User: A tryptophan sits on a strand at the binding site of this bacterial anti-sigma factor antagonist. How does an antibody Fv meet that surface?

The target: MQKLKFSTGIVRKAWVLRVGGVVDAANAPLLRERLWETLGLECPALLLDLSGVEGMDSAGVAVLAEFHAQLRQKSRVLGLVGQSPPVRRLLEVLRAHDVVCDCYSTLDEGIRRTQKLRPQATPG

The starting Fv: VH: QVQLVESGPEMRKPGESLKISCKTSGYTFTLYWLAWVRQLPGKGLQWMGIIDPEDSDTRYHPSVQGHVTMSTDSSLTTAYLQWSSLKASDTGIYYCARLIEGFDGAFAIESWGQGTLVTVSS VL: DIQLTQSPDSLAVSLGERATINCKSSQSLLSSDGKNNLLAWYQHKSGQPPKLLFFWDSNQQSGVSDRFSGSGSGTDFTLTIDNLQAEDVALYYCQHYYNGIWNFGQGTKLEIK

This is the structural model for those sequences.
């Protein structure tokens, strides 16, 4: 079983969750648990930093699709950042299956773009 | 609901051993680092160390390095703090805590146990 | 090694007024990328475990009154409590952990005048 690493930060009032390792069927439940904890946050957008994700299979993709749907149900936005070429290819499949996952090359771009979608007291 | 429940108060004499516990519930034990923080009489809060239950990566504050041992038991979702030989100066309140891991190895404390009073006197 | 010095050691403030607690670090608490001030604030009421108020340039809303706010950058930080209430009587601590360096401030006791 590959070890997943999680870290979080608040960068310019945006919540960022960073994931590291290889996501597979054995550890996908841990990714799910960590993502679902963020549903308790009062924020319009979450940035998921995938720059440390070395690989992801269909189990990981399914977790992201499910999570995206949960955020949409709450009128919240999921932004994906820093994905490697193999992971980017898998995320293009998510977009093709009616999963609106905005993908950004850098964390700074992701923060800037998702701040425009927030209805919070801070003007974007 | 995340809970950290510590073992009850302890009374000991100098030179005796002690192991106190912190039972966690409401989350997957290996997802978060845990910490021990103490408050000695008349003092503020002091870090003792942090431990990653996933692989037992343990980092001690220099003030307690070599004096205490931190460990976990994932099957019991429990963290432990242990002394092989207590000193009177160990009298204080000991908190376990669940950490927020930040970027580049930053940590803050999200949730605290209720504290364990340890009294060491002859 | 980083030292966190709080001021004042204690203060008394009238109900409904503003309390201000300062935390000064011997070194900058900015993260290596310059984007976060790696300082947190805790409230410690008698007979209870400490409670997280804010961390790393956040103003956490859930479970923390909007009367509490944190500000500052680099080496100088401030916890502000507006419209002081009786339940705000507590010890307050700033905290830092980064890159193997970890400390708490010595604490500030807040009382009602």
């Amino acid at each position: 079983m590959q070890k997943l690493k999680f870290s979080t930060g608040i960068v310019r009032k945006a919540w960022v969750l960073r994931v590291g390792g290889v996501v597979d069927a054995a550890n996908a439940p841990l990714l799910r648990e960590r993502l679902w904890e963020t549903l308790g946050l009062e924020c319009p957008a979450l940035l998921l930093d995938l720059s440390g994700v070395e690989g992801m299979d269909s189990a990981g993709v399914a977790v992201l699709a499910e999570f995206h749907a949960q955020l949409r149900q709450k009128s919240r936005v999921l932004g994906l950042v820093g994905q490697s070429p193999p992971v980017r290819r898998l995320l293009e499949v998510l977009r093709a299956h009616d999963v609106v996952c905005d993908c950004y090359s850098t964390l700074d771009e992701g923060i800037r773009r998702t701040q425009k979608l927030r209805p919070q007291a801070t003007p974007g | 609901q995340v809970q950290l429940v510590e073992s009850g108060p302890e009374m000991r004499k100098p030179g005796e051993s002690l192991k106190i516990s912190c039972k966690t519930s409401g989350y997957t034990f290996t997802l978060y680092w845990l910490a021990w923080v103490r408050q000695l009489p008349g003092k503020g809060l002091q870090w003792m160390g942090i431990i990653d239950p996933e692989d037992s990566d343990t980092r001690y504050h220099p003030s307690v390095q070599g004096h205490v041992t931190m460990s976990t038991d994932s099957s019991l979702t429990t963290a432990y703090l242990q002394w092989s030989s207590l000193k009177a100066s160990d009298t204080g309140i000991y908190y376990c805590a669940r950490l927020i891991e930040g970027f580049d190895g930053a940590f803050a404390i999200e949730s605290w146990g209720q504290g364990t009073l340890v009294t060491v006197s002859s | 090694d980083i030292q966190l010095t709080q001021s004042p050691d204690s203060l008394a403030v009238s109900l409904g007024e503003r309390a201000t607690i300062n935390c000064k670090s011997s070194q900058s608490l900015l993260s290596s990328d310059g984007k976060n001030n790696l300082l947190a604030w805790y409230q410690h009421k008698s007979g209870q475990p400490p409670k997280l108020l804010f961390f790393w340039d956040s103003n956490q809303q859930s479970g923390v009154s909007d009367r509490f706010s944190g500000s500052g950058s680099g080496t100088d930080f401030t916890l502000t409590i507006d419209n002081l209430q009786a339940e705000d009587v507590a010890l307050y601590y700033c905290q830092h952990y980064y890159n193997g360096i970890w400390n708490f401030g010595q604490g500030t006791k807040l009382e009602i005048k």

Advisor: Structures here are models, and any gain, loss or preservation of binding is computed, not measured. Numbering runs sequentially along each chain.

That tryptophan, target Trp15, lies with Ile10 against light Phe55. Heavy CDR-H3 follows the target strand from Ser7 to Gly9, while CDR-H1 meets the helix bearing Glu33 and Glu37. Acidic CDR-H2 residues face target Lys3.

User: What does heavy Gly102Leu do? This CDR-H3 glycine only grazes target Ser7 and Thr8.

Advisor: It is expected to enhance affinity and becomes the baseline. Leucine rests on Thr8, as heavy Ile100 now does. Heavy Phe103 gains a backbone hydrogen bond to Thr8 and light Trp56 meets Gly9, although heavy Asp55 loses its salt bridge to Lys3. A larger, less flexible residue may settle the loop against the strand.

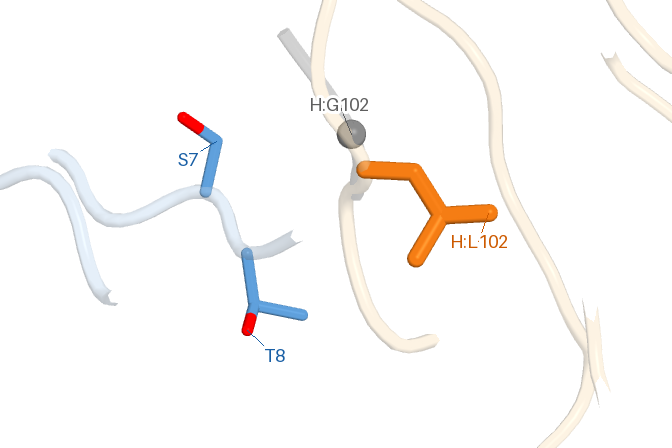
Heavy Gly102Leu beside target Ser7 and Thr8, with the old side chain gray, the new one orange and target residues blue. The close-ups each come from a single predicted structure, whose polar contacts are dashed; the text goes by what most predictions agree on, which may be fewer bonds.

User: And light Asp57Thr, in CDR-L2, where aspartate makes no lasting target contact?

Advisor: The variant is predicted to bind far more weakly, with no reliable placement on the target. The baseline's contacts don't explain this.

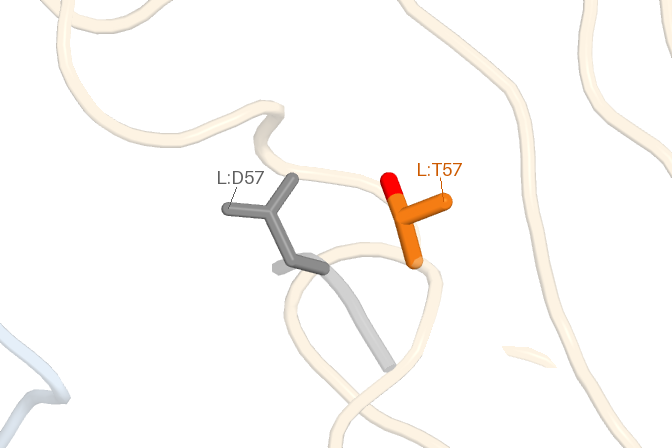
Light Asp57Thr, with no target residue near enough to draw.

User: Take heavy Asp55Glu/Arg98Glu. Asp55 brushes target Lys3, and Arg98 forms a salt bridge with Glu37.

Advisor: The pair is predicted to be severely damaging, and the complex becomes uncertain. Replacing a salt bridge with two facing negative charges is a plausible cause, though Asp55Glu may contribute.

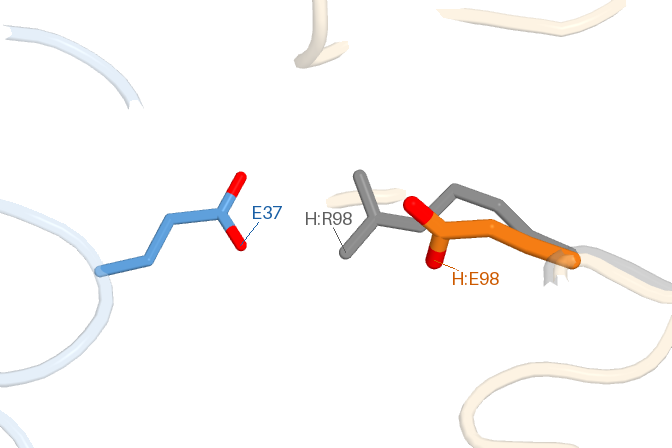
Heavy Arg98Glu near target Glu37, with the variant laid onto the earlier design's pose.

User: What about shortening the CDR-H2 glutamate that lies against target Lys3, with heavy Glu54Asp?

Advisor: It is predicted to be tolerated, without displacing the baseline. Aspartate still touches Lys3, and light Gln60 gains a hydrogen bond to Trp15. Either acid seems to suit the flexible lysine.

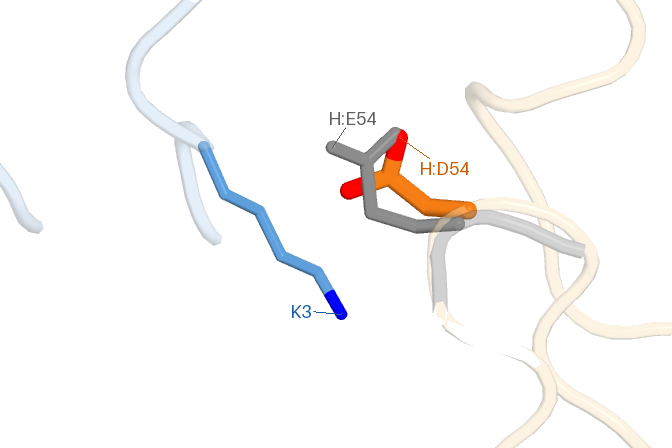
Heavy Glu54Asp beside target Lys3.

User: How does heavy Glu101Val/light Asn36Ser fare? Glu101 touches target Ser7 and pairs backbones with Thr8, while Asn36 skims Ile10.

Advisor: It underperforms badly in silico, leaving no dependable binding geometry. Valine retains the backbone groups needed for pairing, so a change in loop shape is conceivable, but the two mutations cannot be separated.

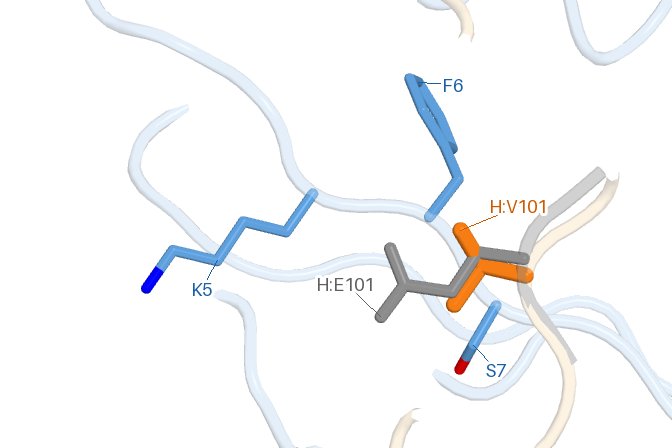
Heavy Glu101Val near target Lys5, Phe6 and Ser7.

User: Consider heavy Asp52Glu/Leu102Pro. Asp52 has a salt bridge to target Lys3, and Leu102 rests on Thr8.

Advisor: This is expected to be a much weaker binder, and its position is unresolved. Proline restricts the backbone and could distort the neighboring hydrogen bonds to Thr8. The longer acid might also fit poorly.

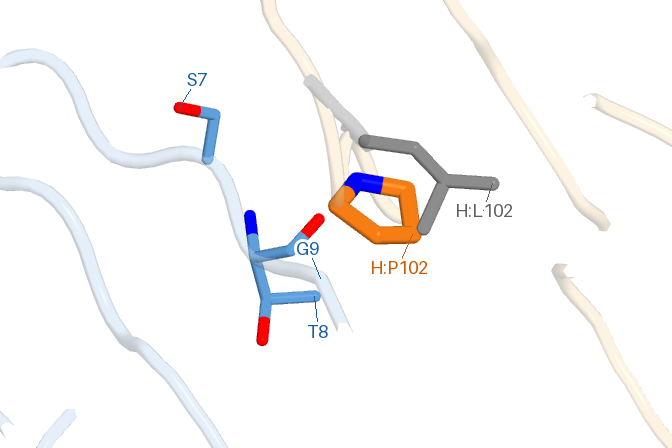
Heavy Leu102Pro near target Ser7, Thr8 and Gly9, with the variant laid onto the earlier design's pose.

User: And heavy Leu31Ile/light Phe55Thr? Leu31 contacts target Phe6 and Glu33, while Phe55 covers Ile10 and Trp15.

Advisor: Together they are expected to reduce affinity sharply, and no trustworthy complex emerges. Threonine offers much less nonpolar surface than phenylalanine, and isoleucine branches closer to the backbone than leucine. Either could spoil the fit.

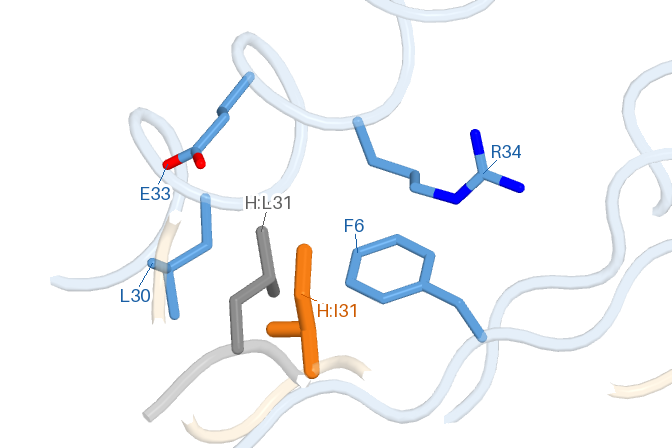
Heavy Leu31Ile among target Phe6, Leu30, Glu33 and Arg34.

User: What of heavy Phe103Leu/Glu110Asp? Phe103 spans target Ser7, Thr8, Gly9, Val16 and Arg18 and bonds to Thr8's backbone. Glu110 sits near the like-charged Glu37.

Advisor: The variant is predicted to bind much more weakly, with its docking in doubt. Leucine may not cover the strands as a flat ring does, and aspartate retains the negative charge near Glu37. Neither is tested alone.

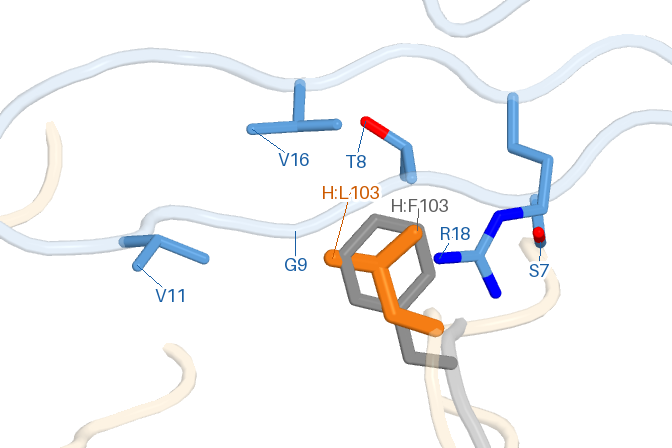
Heavy Phe103Leu among target Ser7, Thr8, Gly9, Val11, Val16 and Arg18.

User: Light Trp56 lies against target Gly9. What happens with Trp56Lys?

Advisor: It is predicted to be highly damaging, and the Fv finds no convincing placement. Glycine leaves the strand's backbone exposed, which probably suits a broad ring better than a flexible, charged chain.

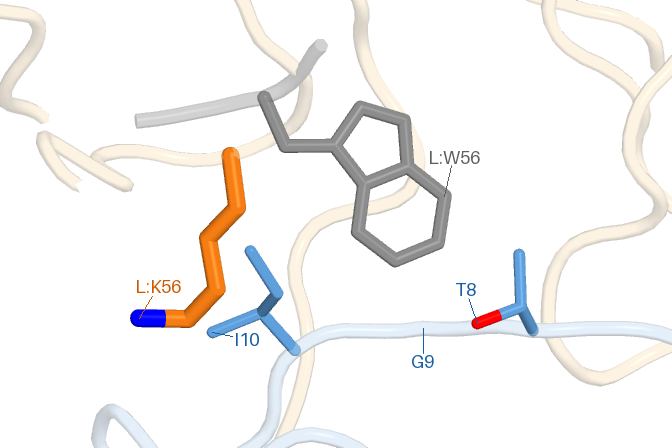
Light Trp56Lys near target Thr8, Gly9 and Ile10.

User: How about heavy Glu110Trp, replacing that acid near target Glu37?

Advisor: It outperforms the baseline in silico and is carried forward. Tryptophan only brushes Glu37, and heavy Glu101 loses its side contact with Ser7. With so little new contact, relief of charge repulsion is the likelier explanation.

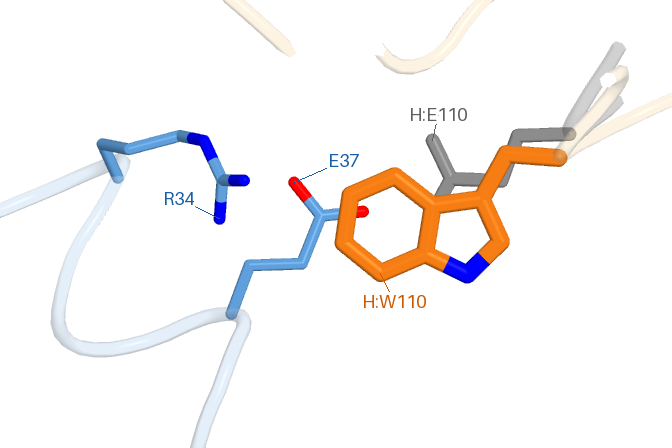
Heavy Glu110Trp near target Arg34 and Glu37.

User: What does light Tyr97His do in CDR-L3, where tyrosine has no persistent target contact?

Advisor: Predicted affinity is about unchanged, so tyrosine stays. Histidine doesn't engage the target either, which probably explains the indifference. Elsewhere, light Phe55 gains contact with Gly9 and light Gln60 leaves Trp15.

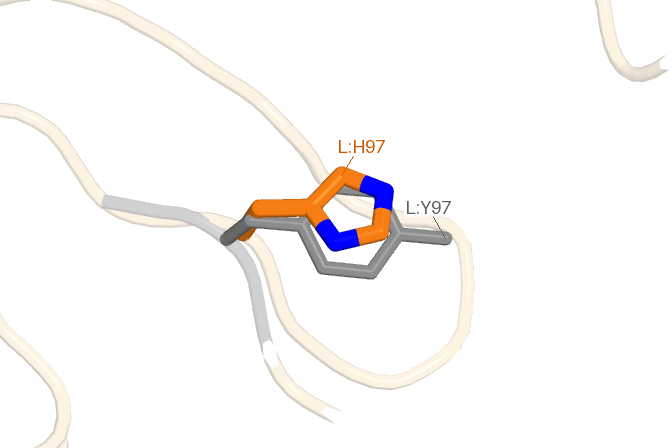
Light Tyr97His, with no target residue within drawing range.

User: And light Ser62Val? This CDR-L2 serine grazes target Gly40, Leu41 and Glu42.

Advisor: It is predicted to be neutral and is not kept. Valine just reaches Leu41, while light Trp56 loses contact with Ile10 and light Gln60 with Trp15. This short side chain seems to add little useful surface.

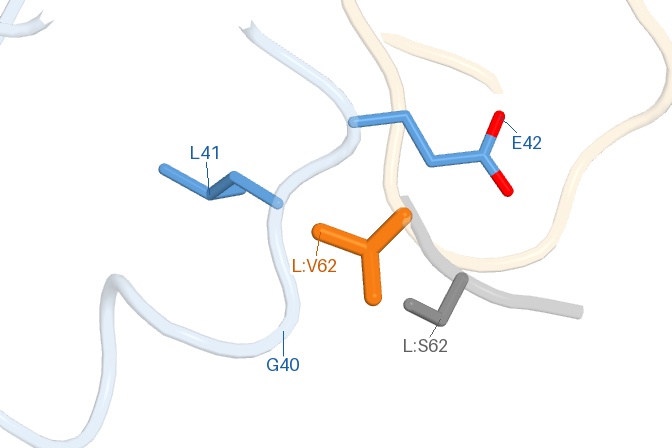
Light Ser62Val beside target Gly40, Leu41 and Glu42.

User: What about heavy Ile100Leu/light Ser62Met? Ile100 rests on target Thr8, and Ser62 skims the same loop as before.

Advisor: The pair is predicted to be advantageous and becomes the baseline. Leucine keeps the Thr8 contact, and methionine reaches Trp15. Light Gln61 now lies against Ile10 and Trp15 and hydrogen-bonds to Lys13's backbone, while the Trp56 and Gln60 contacts lost with valine go here too. Methionine's greater reach may help reseat CDR-L2, but Leu100 could share the credit.

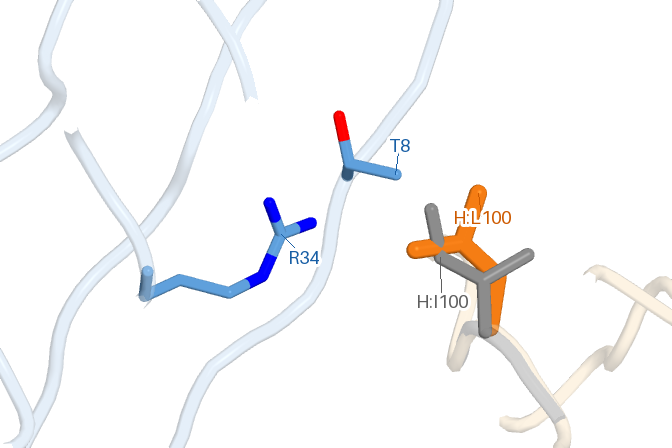
Heavy Ile100Leu near target Thr8 and Arg34.

User: How does heavy Tyr27Met/Arg98Ser compare? Tyr27 lightly touches target Glu33, and Arg98 holds its salt bridge to Glu37.

Advisor: It is expected to be a far weaker binder. Methionine still grazes Glu33, but serine makes no lasting contact. Heavy Tyr32 gains packing against Glu37, while heavy Trp110 loses a hydrogen bond it makes to Glu37 in the baseline. Losing the salt bridge would fit both variants at position 98, though each carries a second mutation.

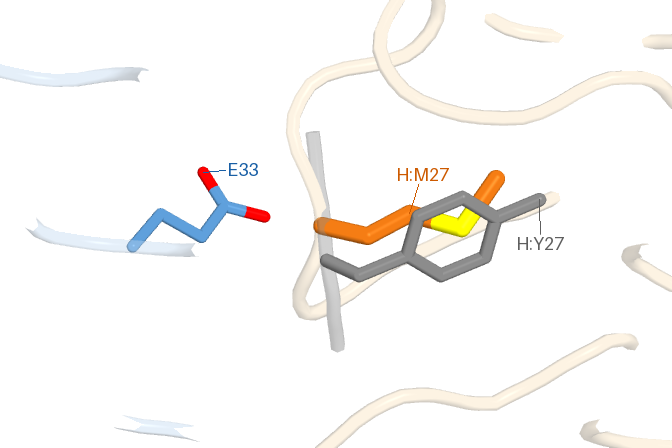
Heavy Tyr27Met beside target Glu33.

User: Which design comes out best overall?

Advisor: The one with heavy Ile100Leu/Gly102Leu/Glu110Trp and light Ser62Met. It is predicted to bind far more tightly than the start, with a confidently modelled interface.

Its sequence: VH: QVQLVESGPEMRKPGESLKISCKTSGYTFTLYWLAWVRQLPGKGLQWMGIIDPEDSDTRYHPSVQGHVTMSTDSSLTTAYLQWSSLKASDTGIYYCARLLELFDGAFAIWSWGQGTLVTVSS VL: DIQLTQSPDSLAVSLGERATINCKSSQSLLSSDGKNNLLAWYQHKSGQPPKLLFFWDSNQQMGVSDRFSGSGSGTDFTLTIDNLQAEDVALYYCQHYYNGIWNFGQGTKLEIK

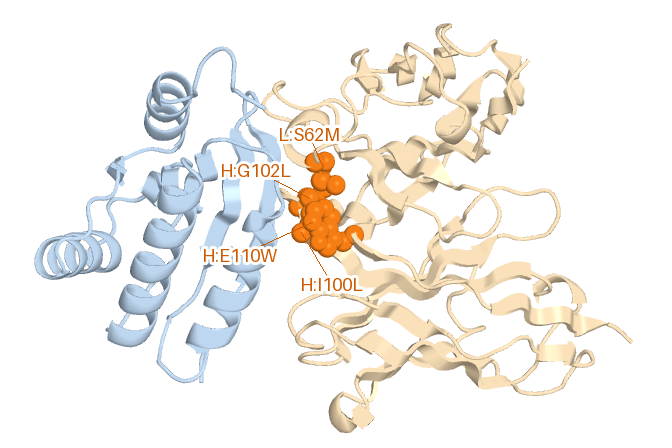
The final complex, with the target pale blue, the binder pale orange and side chains that differ from the start as orange spheres.

User: So what does this target want from a binder?

Advisor: The predictions favor a CDR-H3 that pairs backbones with target Thr8 through heavy Glu101 and Phe103, with leucines at heavy 100 and 102 and the Phe103 ring across the strands. Around target Gly9, Ile10 and Trp15, they favor aromatic light Phe55 and Trp56, with Gln61 and a long nonpolar residue at light 62. Light Asp57 is worth keeping, and in the final model it forms a salt bridge with target Lys13.

On the helix, heavy Thr28 hydrogen-bonds to Glu33 and heavy Leu31 supplies packing. Target Glu37 favors a positive partner and hydrogen-bond donors, here heavy Arg98, Tyr32 and Trp110. Lys3 suits acids, with either length tolerated at heavy 54.

The predictions argue against negative charge near Glu37 and lysine at light 56. Less certainly, since these changes come in pairs, they disfavor proline at heavy 102 and removing the rings at heavy 103 or light 55.